Scientist: The target is a DUF4878 domain-containing protein from an unclassified Prevotella.

Target sequence: MFVMAACSGGNTPGGVAEKAVKCMKDKDYKGYVDLVDITETGEHSEAEMRSELTMLLSEKASKDIEKDGEIESYKILSEEISEDGAHAVVKMQIAYSKGNTDTEEIKLVKTDAGDWMLDMGK

Starting nanobody, numbered sequentially: QVQLQESGGGLVQAGGSLRLSCAGSGRTDDIFEMAWFRQAPGKEREFVSSILWYFGKTVYRDSVKGRFTIARDNAANAVYLQMNSLKPEDTAVYYCAAKLLKFFREYWGQGTQVTVSS

A model of the two together, with the target as the first chain:
């Protein structure tokens, strides 16, 4: 099921990873946080973690843009799904308007409801 | 890239105090959570305490509540762990960890030894 508010993409590890980067590019930080499997937040409550991520992303966005420029383009380099079918790693190349390019490893987990989401690592 | 450096470990008698520090360098502006973990020989690494960067919310392992305090250094990019009323069971290598906003990448320090003698 897609979040309708801000970001689109398929329900696959690659699709969710692209959606996450698009949310960042579009400055849709609520949409980004909605892609995170917040139910596995470790020691802090789900509500605390959601508020923390949303506010921090919102606050740091302009500093990130000043430093690196806007996200200009991105592409999937690889997608690997674990033997259990429930974890994945997507490598993405992200290019910024000031000329640098990063390679990111994005971890995803398949929830009990069958949705791929960003894996916070617990 | 983030590099974390712990300091402040050492040998102390039971009932004593130590203050651990963890300084971050590199691209630290994306940190949303910093934490302390510890590992004694032959045991699994265990959570000690963490702090969320924006609101400053803290969490503690039950066995250290009231004795340990995690706080940010006002100079930024650093946290400390004030450890009071130390017990021999607190003996471990203490690790600092940071988790980043972008894609939740984790970085770990090398660890600092804390030894509490009876």
């Amino acid at each position: 099921m897609f979040v309708m508010a801000a970001c689109s993409g398929g329900n696959t590890p690659g699709g969710v990873a692209e959606k996450a980067v698009k949310c960042m590019k579009d400055k849709d930080y609520k949409g980004y946080v909605d892609l995170v499997d917040i139910t596995e937040t470790g020691e802090h409550s789900e509500a605390e973690m959601r508020s923390e991520l949303t506010m921090l992303l919102s606050e740091k966005a302009s500093k990130d843009i000043e430093k690196d420029g806007e996200i200009e383009s991105y592409k999937i380099l690889s997608e690997e799904i674990s033997e259990d079918g429930a974890h994945a790693v997507v490598k993405m190349q992200i290019a910024y308007s000031k000329g640098n390019t990063d390679t990111e490893e994005i971890k995803l987990v398949k929830t009990d409801a069958g949705d791929w989401m960003l894996d916070m690592g617990k | 890239q983030v590099q974390l450096q712990e300091s402040g470990g050492g040998l102390v008698q039971a009932g004593g105090s130590l203050r651990l520090s963890c300084a971050g360098s590199g691209r630290t502006d994306d940190i949303f959570e910093m934490a302390w973990f510890r590992q004694a020989p032959g045991k699994e690494r265990e959570f000690v305490s963490s702090i969320l960067w924006y609101f400053g919310k803290t969490v503690y392992r039950d066995s250290v509540k009231g004795r340990f305090t995690i706080a940010r250094d006002n100079a930024a990019n650093a946290v400390y762990l004030q450890m009071n009323s130390l017990k021999p069971e607190d003996t471990a290598v203490y690790y600092c960890a940071a988790k980043l906003l972008k894609f939740f990448r984790e970085y770990w320090g090398q660890g600092t030894q804390v030894t509490v003698s009876s």

Every structure and outcome here comes from computation rather than measurement.

What happens with the binder mutations Phe32 to Trp and Phe104 to Arg?

Colleague: They are predicted to be very harmful. Both phenylalanines, in CDR1 and CDR3 respectively, rest against target Leu53 and Met120, with Phe104 also reaching Val36. The candidate has no reliable pose. Burying a charge there may be costly, though the bulkier tryptophan could contribute.

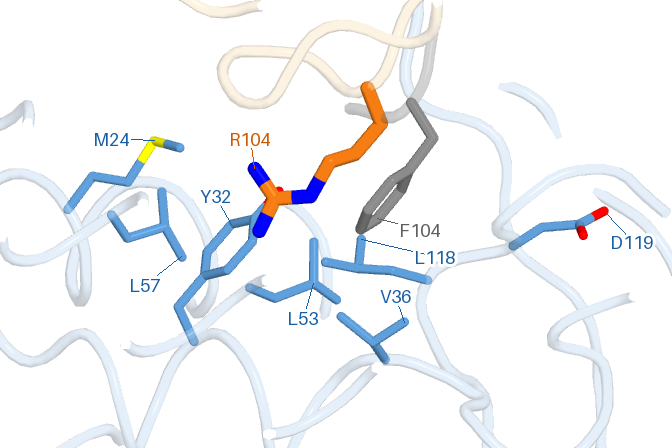
Phe104 to Arg, overlaid on the earlier pose near target Val36 and Leu53, with the old side chain gray, the new orange and target residues blue. In every panel, a dashed line is a polar contact in that particular model; only those that persist from model to model count as bonds in the text.

Scientist: And Arg27 to Tyr in CDR1 with Tyr54 to Phe in CDR2?

Colleague: That is predicted to be harmless but no better, so the starting design remains the template. Position 27 sheds a positive charge near target Lys67. Phe54 keeps tyrosine's contacts with target Glu52, Met55 and Leu56, suggesting the hydroxyl is dispensable.

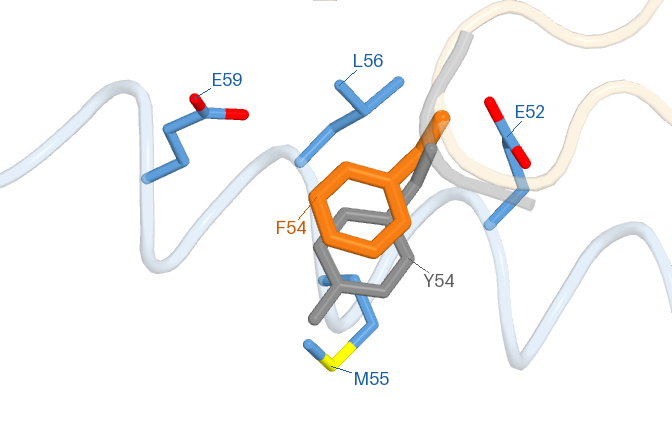
Tyr54 to Phe beside target Glu52, Met55 and Leu56.

Scientist: What about Phe104 to His and Glu106 to Ile, both in CDR3?

Colleague: The predicted effect is very harmful. Binder Glu106 has no lasting contact to lose, so suspicion falls on putting polar histidine against target Val36 and Met120, but the candidate cannot be placed with confidence.

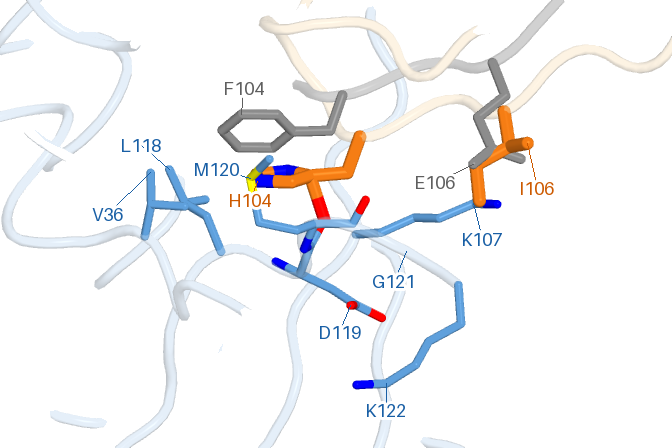
Phe104 to His and Glu106 to Ile near target Val36, Lys107 and Met120.

Scientist: Suppose Arg27 to Tyr comes with Leu101 to Asn in CDR3.

Colleague: That is predicted to be harmful. Leu101 lies against target Leu53, Leu56, Leu57 and Lys60, and no dependable pose emerges for the candidate. Since Tyr27 is tolerated in another pairing, the starting pose may need this leucine.

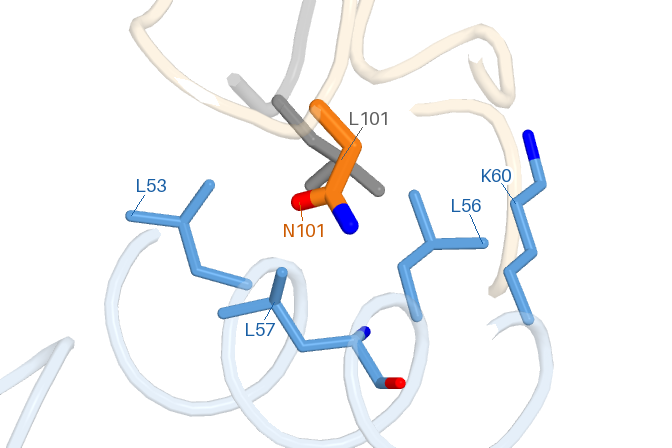
Leu101 to Asn, overlaid on the earlier pose by target Leu53, Leu56 and Leu57.

Scientist: How do Arg27 to Lys and, in CDR3, Phe103 to Ile fare?

Colleague: They come out as harmful in the prediction. Phe103 leans on target Glu104 and Ile106, whereas isoleucine only grazes Met120 through Lys122 in a shifted pose, so the ring may anchor the loop. Lys27 finds no steady partner, and binder Lys99 loses its hydrogen bond to the target's Met120 backbone.

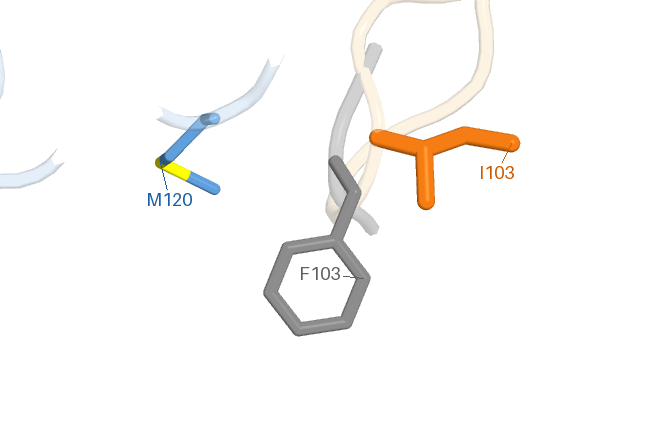
Phe103 to Ile near target Met120, with the old binder overlaid on the new pose.

Scientist: Lys99 to Leu, also in CDR3, with Phe104 to Asp?

Colleague: Very harmful, by prediction. Leucine cannot make lysine's side-chain hydrogen bond, and aspartate brings charge to a nonpolar patch. Either could matter, with no trustworthy pose to inspect.

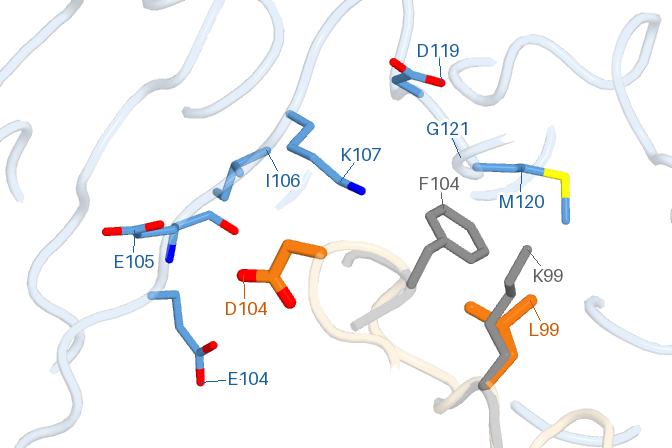
Phe104 to Asp and Lys99 to Leu, overlaid on the earlier pose near target Asp119 and Met120.

Scientist: What if Phe104 to Asp accompanies Asp29 to Ser in CDR1?

Colleague: This pair is predicted to be harmful. Position 29 loses its backbone hydrogen bond to target Lys60. The binder shifts, and Asp104 merely brushes target Met120 and Gly121, leaving Val36 and Leu53 behind.

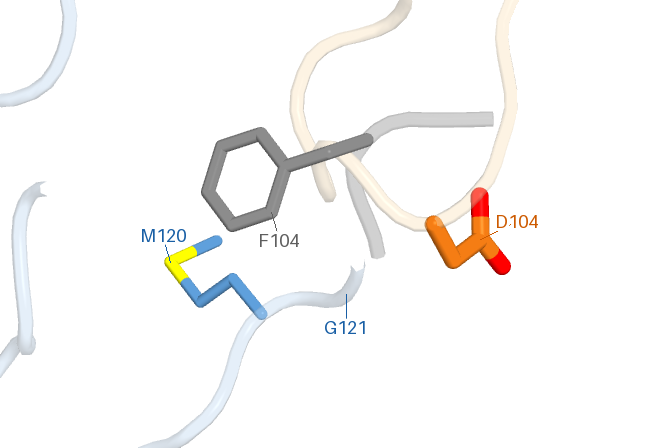
Phe104 to Asp near target Met120 and Gly121, with the old binder overlaid on the new pose.

Scientist: How about Lys99 to Arg with Phe104 to Leu?

Colleague: The prediction calls them harmful. Arg99 keeps the hydrogen bond to target Met120 and also rests against that residue. Leu104 retains target Val36 and Met120 but misses Leu53, so it may fill the space less well than the ring.

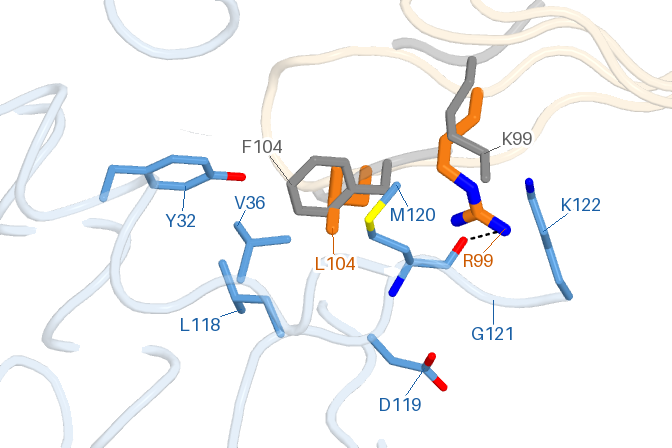
Phe104 to Leu and Lys99 to Arg near target Val36 and Met120.

Scientist: And Asp29 to Ser with Phe104 to Ile?

Colleague: The predicted effect is very harmful, and the binder's placement is uncertain. Isoleucine fares worse than aspartate alongside the same Ser29, so being hydrophobic seems insufficient to replace the ring. The contacts don't explain that order.

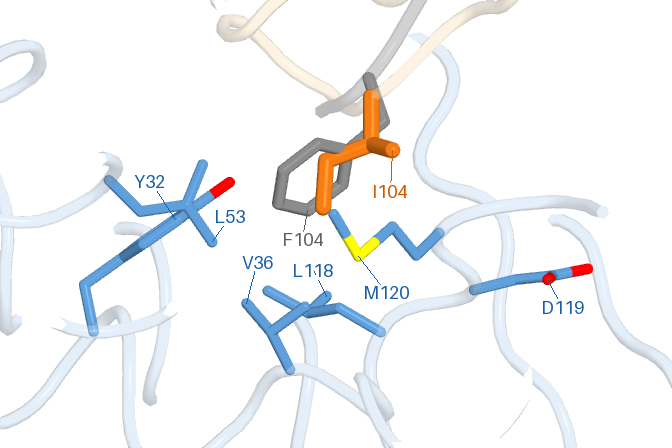
Phe104 to Ile near target Val36, Leu53 and Met120.

Scientist: What do Ser50 to Thr in CDR2 and Phe104 to Tyr do?

Colleague: Together they are predicted to be harmful. Thr50 loses serine's hydrogen bond to target His44, and Tyr104 keeps target Val36 and Met120 but not Leu53. Binder Leu52 also parts from target Glu48, Met49 and Glu52. Either the added methyl or the added hydroxyl could be responsible.

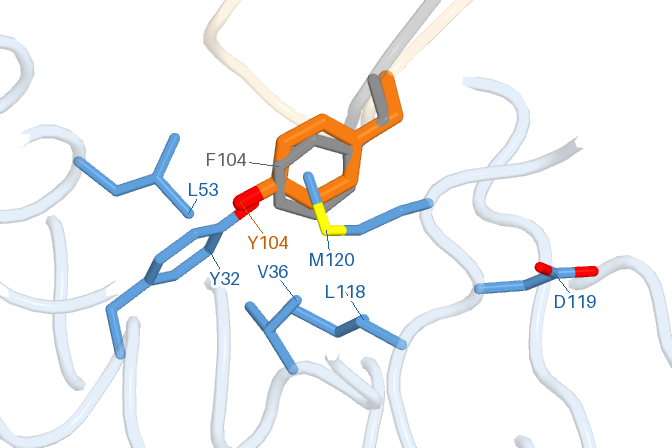
Phe104 to Tyr near target Val36, Leu53 and Met120.

Scientist: Leu52 to Ile in CDR2, with Phe103 to Ala?

Colleague: That combination is predicted to be very harmful. Leu52 sits against target His44, Glu48, Met49 and Glu52, where different branching might fit poorly, and alanine removes the ring that meets target Glu104 and Ile106. No convincing complex emerges to distinguish these explanations.

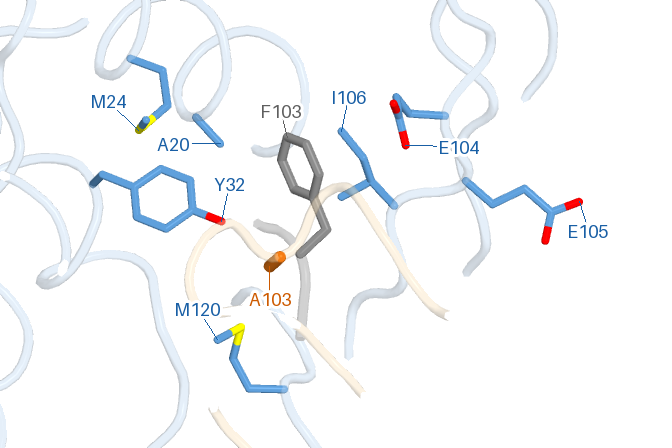
Phe103 to Ala near target Glu104 and Ile106.

Scientist: What about Leu52 to Asn with Tyr54 to Leu?

Colleague: They are predicted to be very helpful, and both enter the template. Asn52 gives up leucine's contacts, while position 54 trades target Met55 and Glu59 for Leu53, staying against Glu52 and Leu56. The binder settles differently: its Phe55 reaches target His44 and Met49, and its Leu101 backbone bonds to target Tyr32, although its Phe32 leaves Met49 and Leu53. Leucine may suit the helix's nonpolar face, but neither mutation can take sole credit.

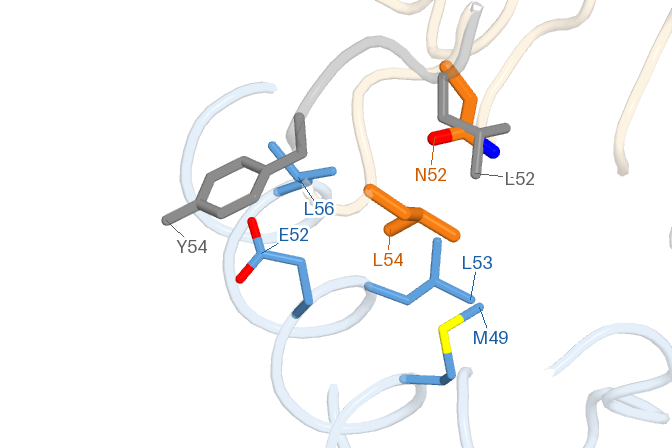
Tyr54 to Leu and Leu52 to Asn near target Met49, Glu52, Leu53 and Leu56, with the old binder overlaid on the new pose.

Scientist: On that template, how do Leu54 to Ser and Lys99 to Arg fare?

Colleague: Harmful is the prediction. Ser54 only skims target Met49 and Glu52, and the bond from binder Leu101 to target Tyr32 disappears. Arg99 keeps its hydrogen bond to target Met120, so losing leucine's hydrophobic contact seems the likelier cause.

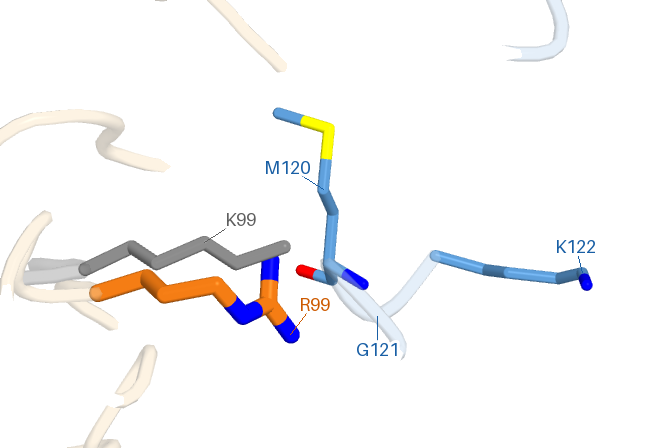
Lys99 to Arg near target Met120, Gly121 and Lys122.

Scientist: And Lys99 to Arg with Lys102 to Pro in CDR3?

Colleague: These are predicted to be harmless, without a gain, so the template stands. Proline keeps target Met24 and gives up lysine's salt bridge to Asp64. It nestles against target Tyr32 and forms a backbone hydrogen bond to it, while binder Leu101 and Phe103 lose theirs. The changes may roughly cancel.

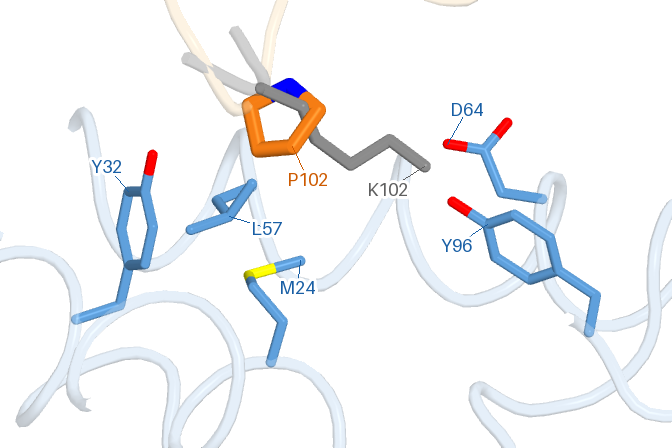
Lys102 to Pro near target Met24, Tyr32 and Asp64.

Scientist: Suppose Lys99 to Arg comes with Glu33 to Ser in CDR1.

Colleague: That is predicted to be helpful, and both join the template. Position 33 loses its salt bridge to target Lys122, which binder Phe47 now contacts. Arg99 lies along target Met120 and Gly121, forming a salt bridge with Asp119 and a hydrogen bond to its backbone, despite the nearby positive Lys107. Since earlier candidates with Arg99 show no gain, its value may depend on the smaller, neutral Ser33.

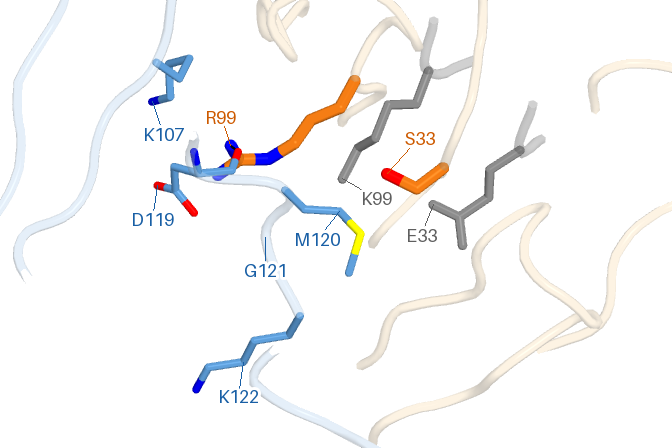
Lys99 to Arg and Glu33 to Ser near target Asp119, Met120 and Lys122.

Scientist: What happens with Arg27 to Asn and Phe103 to Gln?

Colleague: They come out as very harmful in the prediction. In this template Phe103 sits among target Val21, Met24, Tyr32, Ile94, Glu104 and Ile106, and glutamine keeps only Glu104 and Ile106. Position 27 loses just a faint contact with target Glu104, so vacating that largely hydrophobic pocket probably dominates.

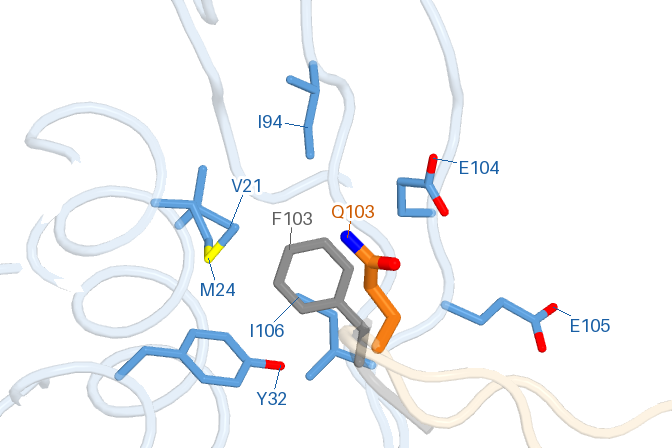
Phe103 to Gln among target Val21, Met24, Tyr32, Ile94 and Ile106.

Scientist: Arg99 to Lys with Phe104 to Met?

Colleague: The pair is predicted to be harmful. Lysine still bonds to the target backbone but lacks the salt bridge with Asp119. Methionine keeps target Val36, Asp119 and Met120 but misses Leu118. Either loss could matter.

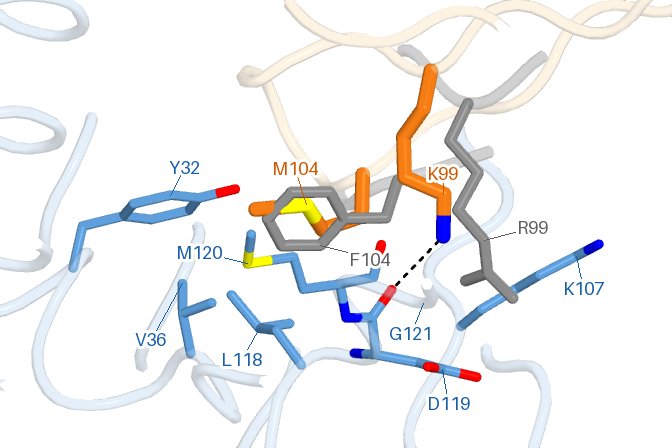
Phe104 to Met and Arg99 to Lys near target Val36, Leu118 and Asp119.

Scientist: And Trp53 to Asp in CDR2 with Leu101 to Gln?

Colleague: They are predicted to be harmless but no improvement, so neither is kept. Position 53 hardly meets the target either way. Gln101 keeps target Lys60 while losing Leu56 and Leu57, and binder Leu54 gains target Met120. Leu101 may matter less in this pose, or glutamine may substitute better than asparagine.

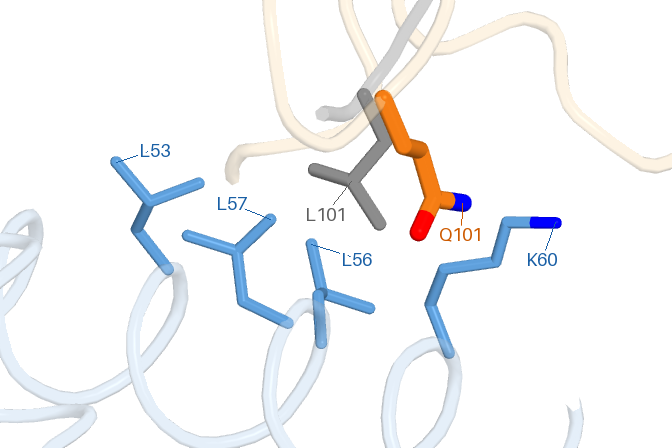
Leu101 to Gln near target Leu56, Leu57 and Lys60.

Scientist: Which design is best overall?

Colleague: The template carrying Glu33 to Ser, Leu52 to Asn, Tyr54 to Leu and Lys99 to Arg. It is predicted to bind far better than the start, with a confidently modelled interface.

Final sequence: QVQLQESGGGLVQAGGSLRLSCAGSGRTDDIFSMAWFRQAPGKEREFVSSINWLFGKTVYRDSVKGRFTIARDNAANAVYLQMNSLKPEDTAVYYCAARLLKFFREYWGQGTQVTVSS

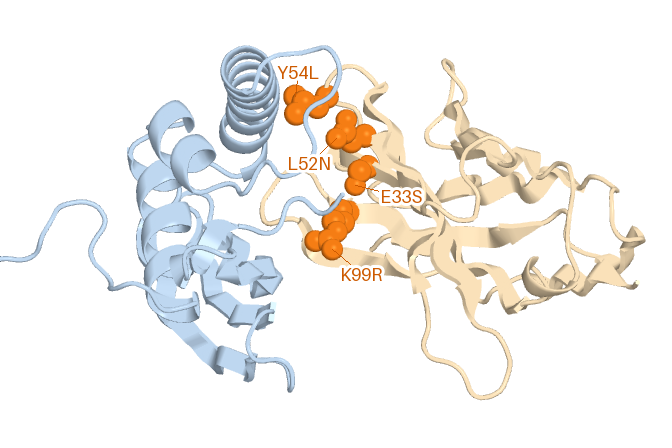
The final complex, with the target pale blue, the binder pale orange and the mutated side chains as orange spheres.

Scientist: So what does this target want from a binder?

Colleague: The predictions favor phenylalanines at binder positions 103 and 104, the first in the pocket around target Met24, Tyr32 and Ile106, the second against Val36, Leu118 and Met120. Every candidate replacing either fares worse, though always with a second mutation. They also favor hydrophobic Leu54 and Phe55 against the target helix around Met49, accompanied by binder Asn52, and Arg99 reaching target Asp119, accompanied by binder Ser33.

Binder positions 27, 53 and 102 appear more forgiving, as does 101 in the final pose. The predictions argue against a small polar residue at 54, and against trading either CDR3 phenylalanine for a charged, polar or aliphatic side chain.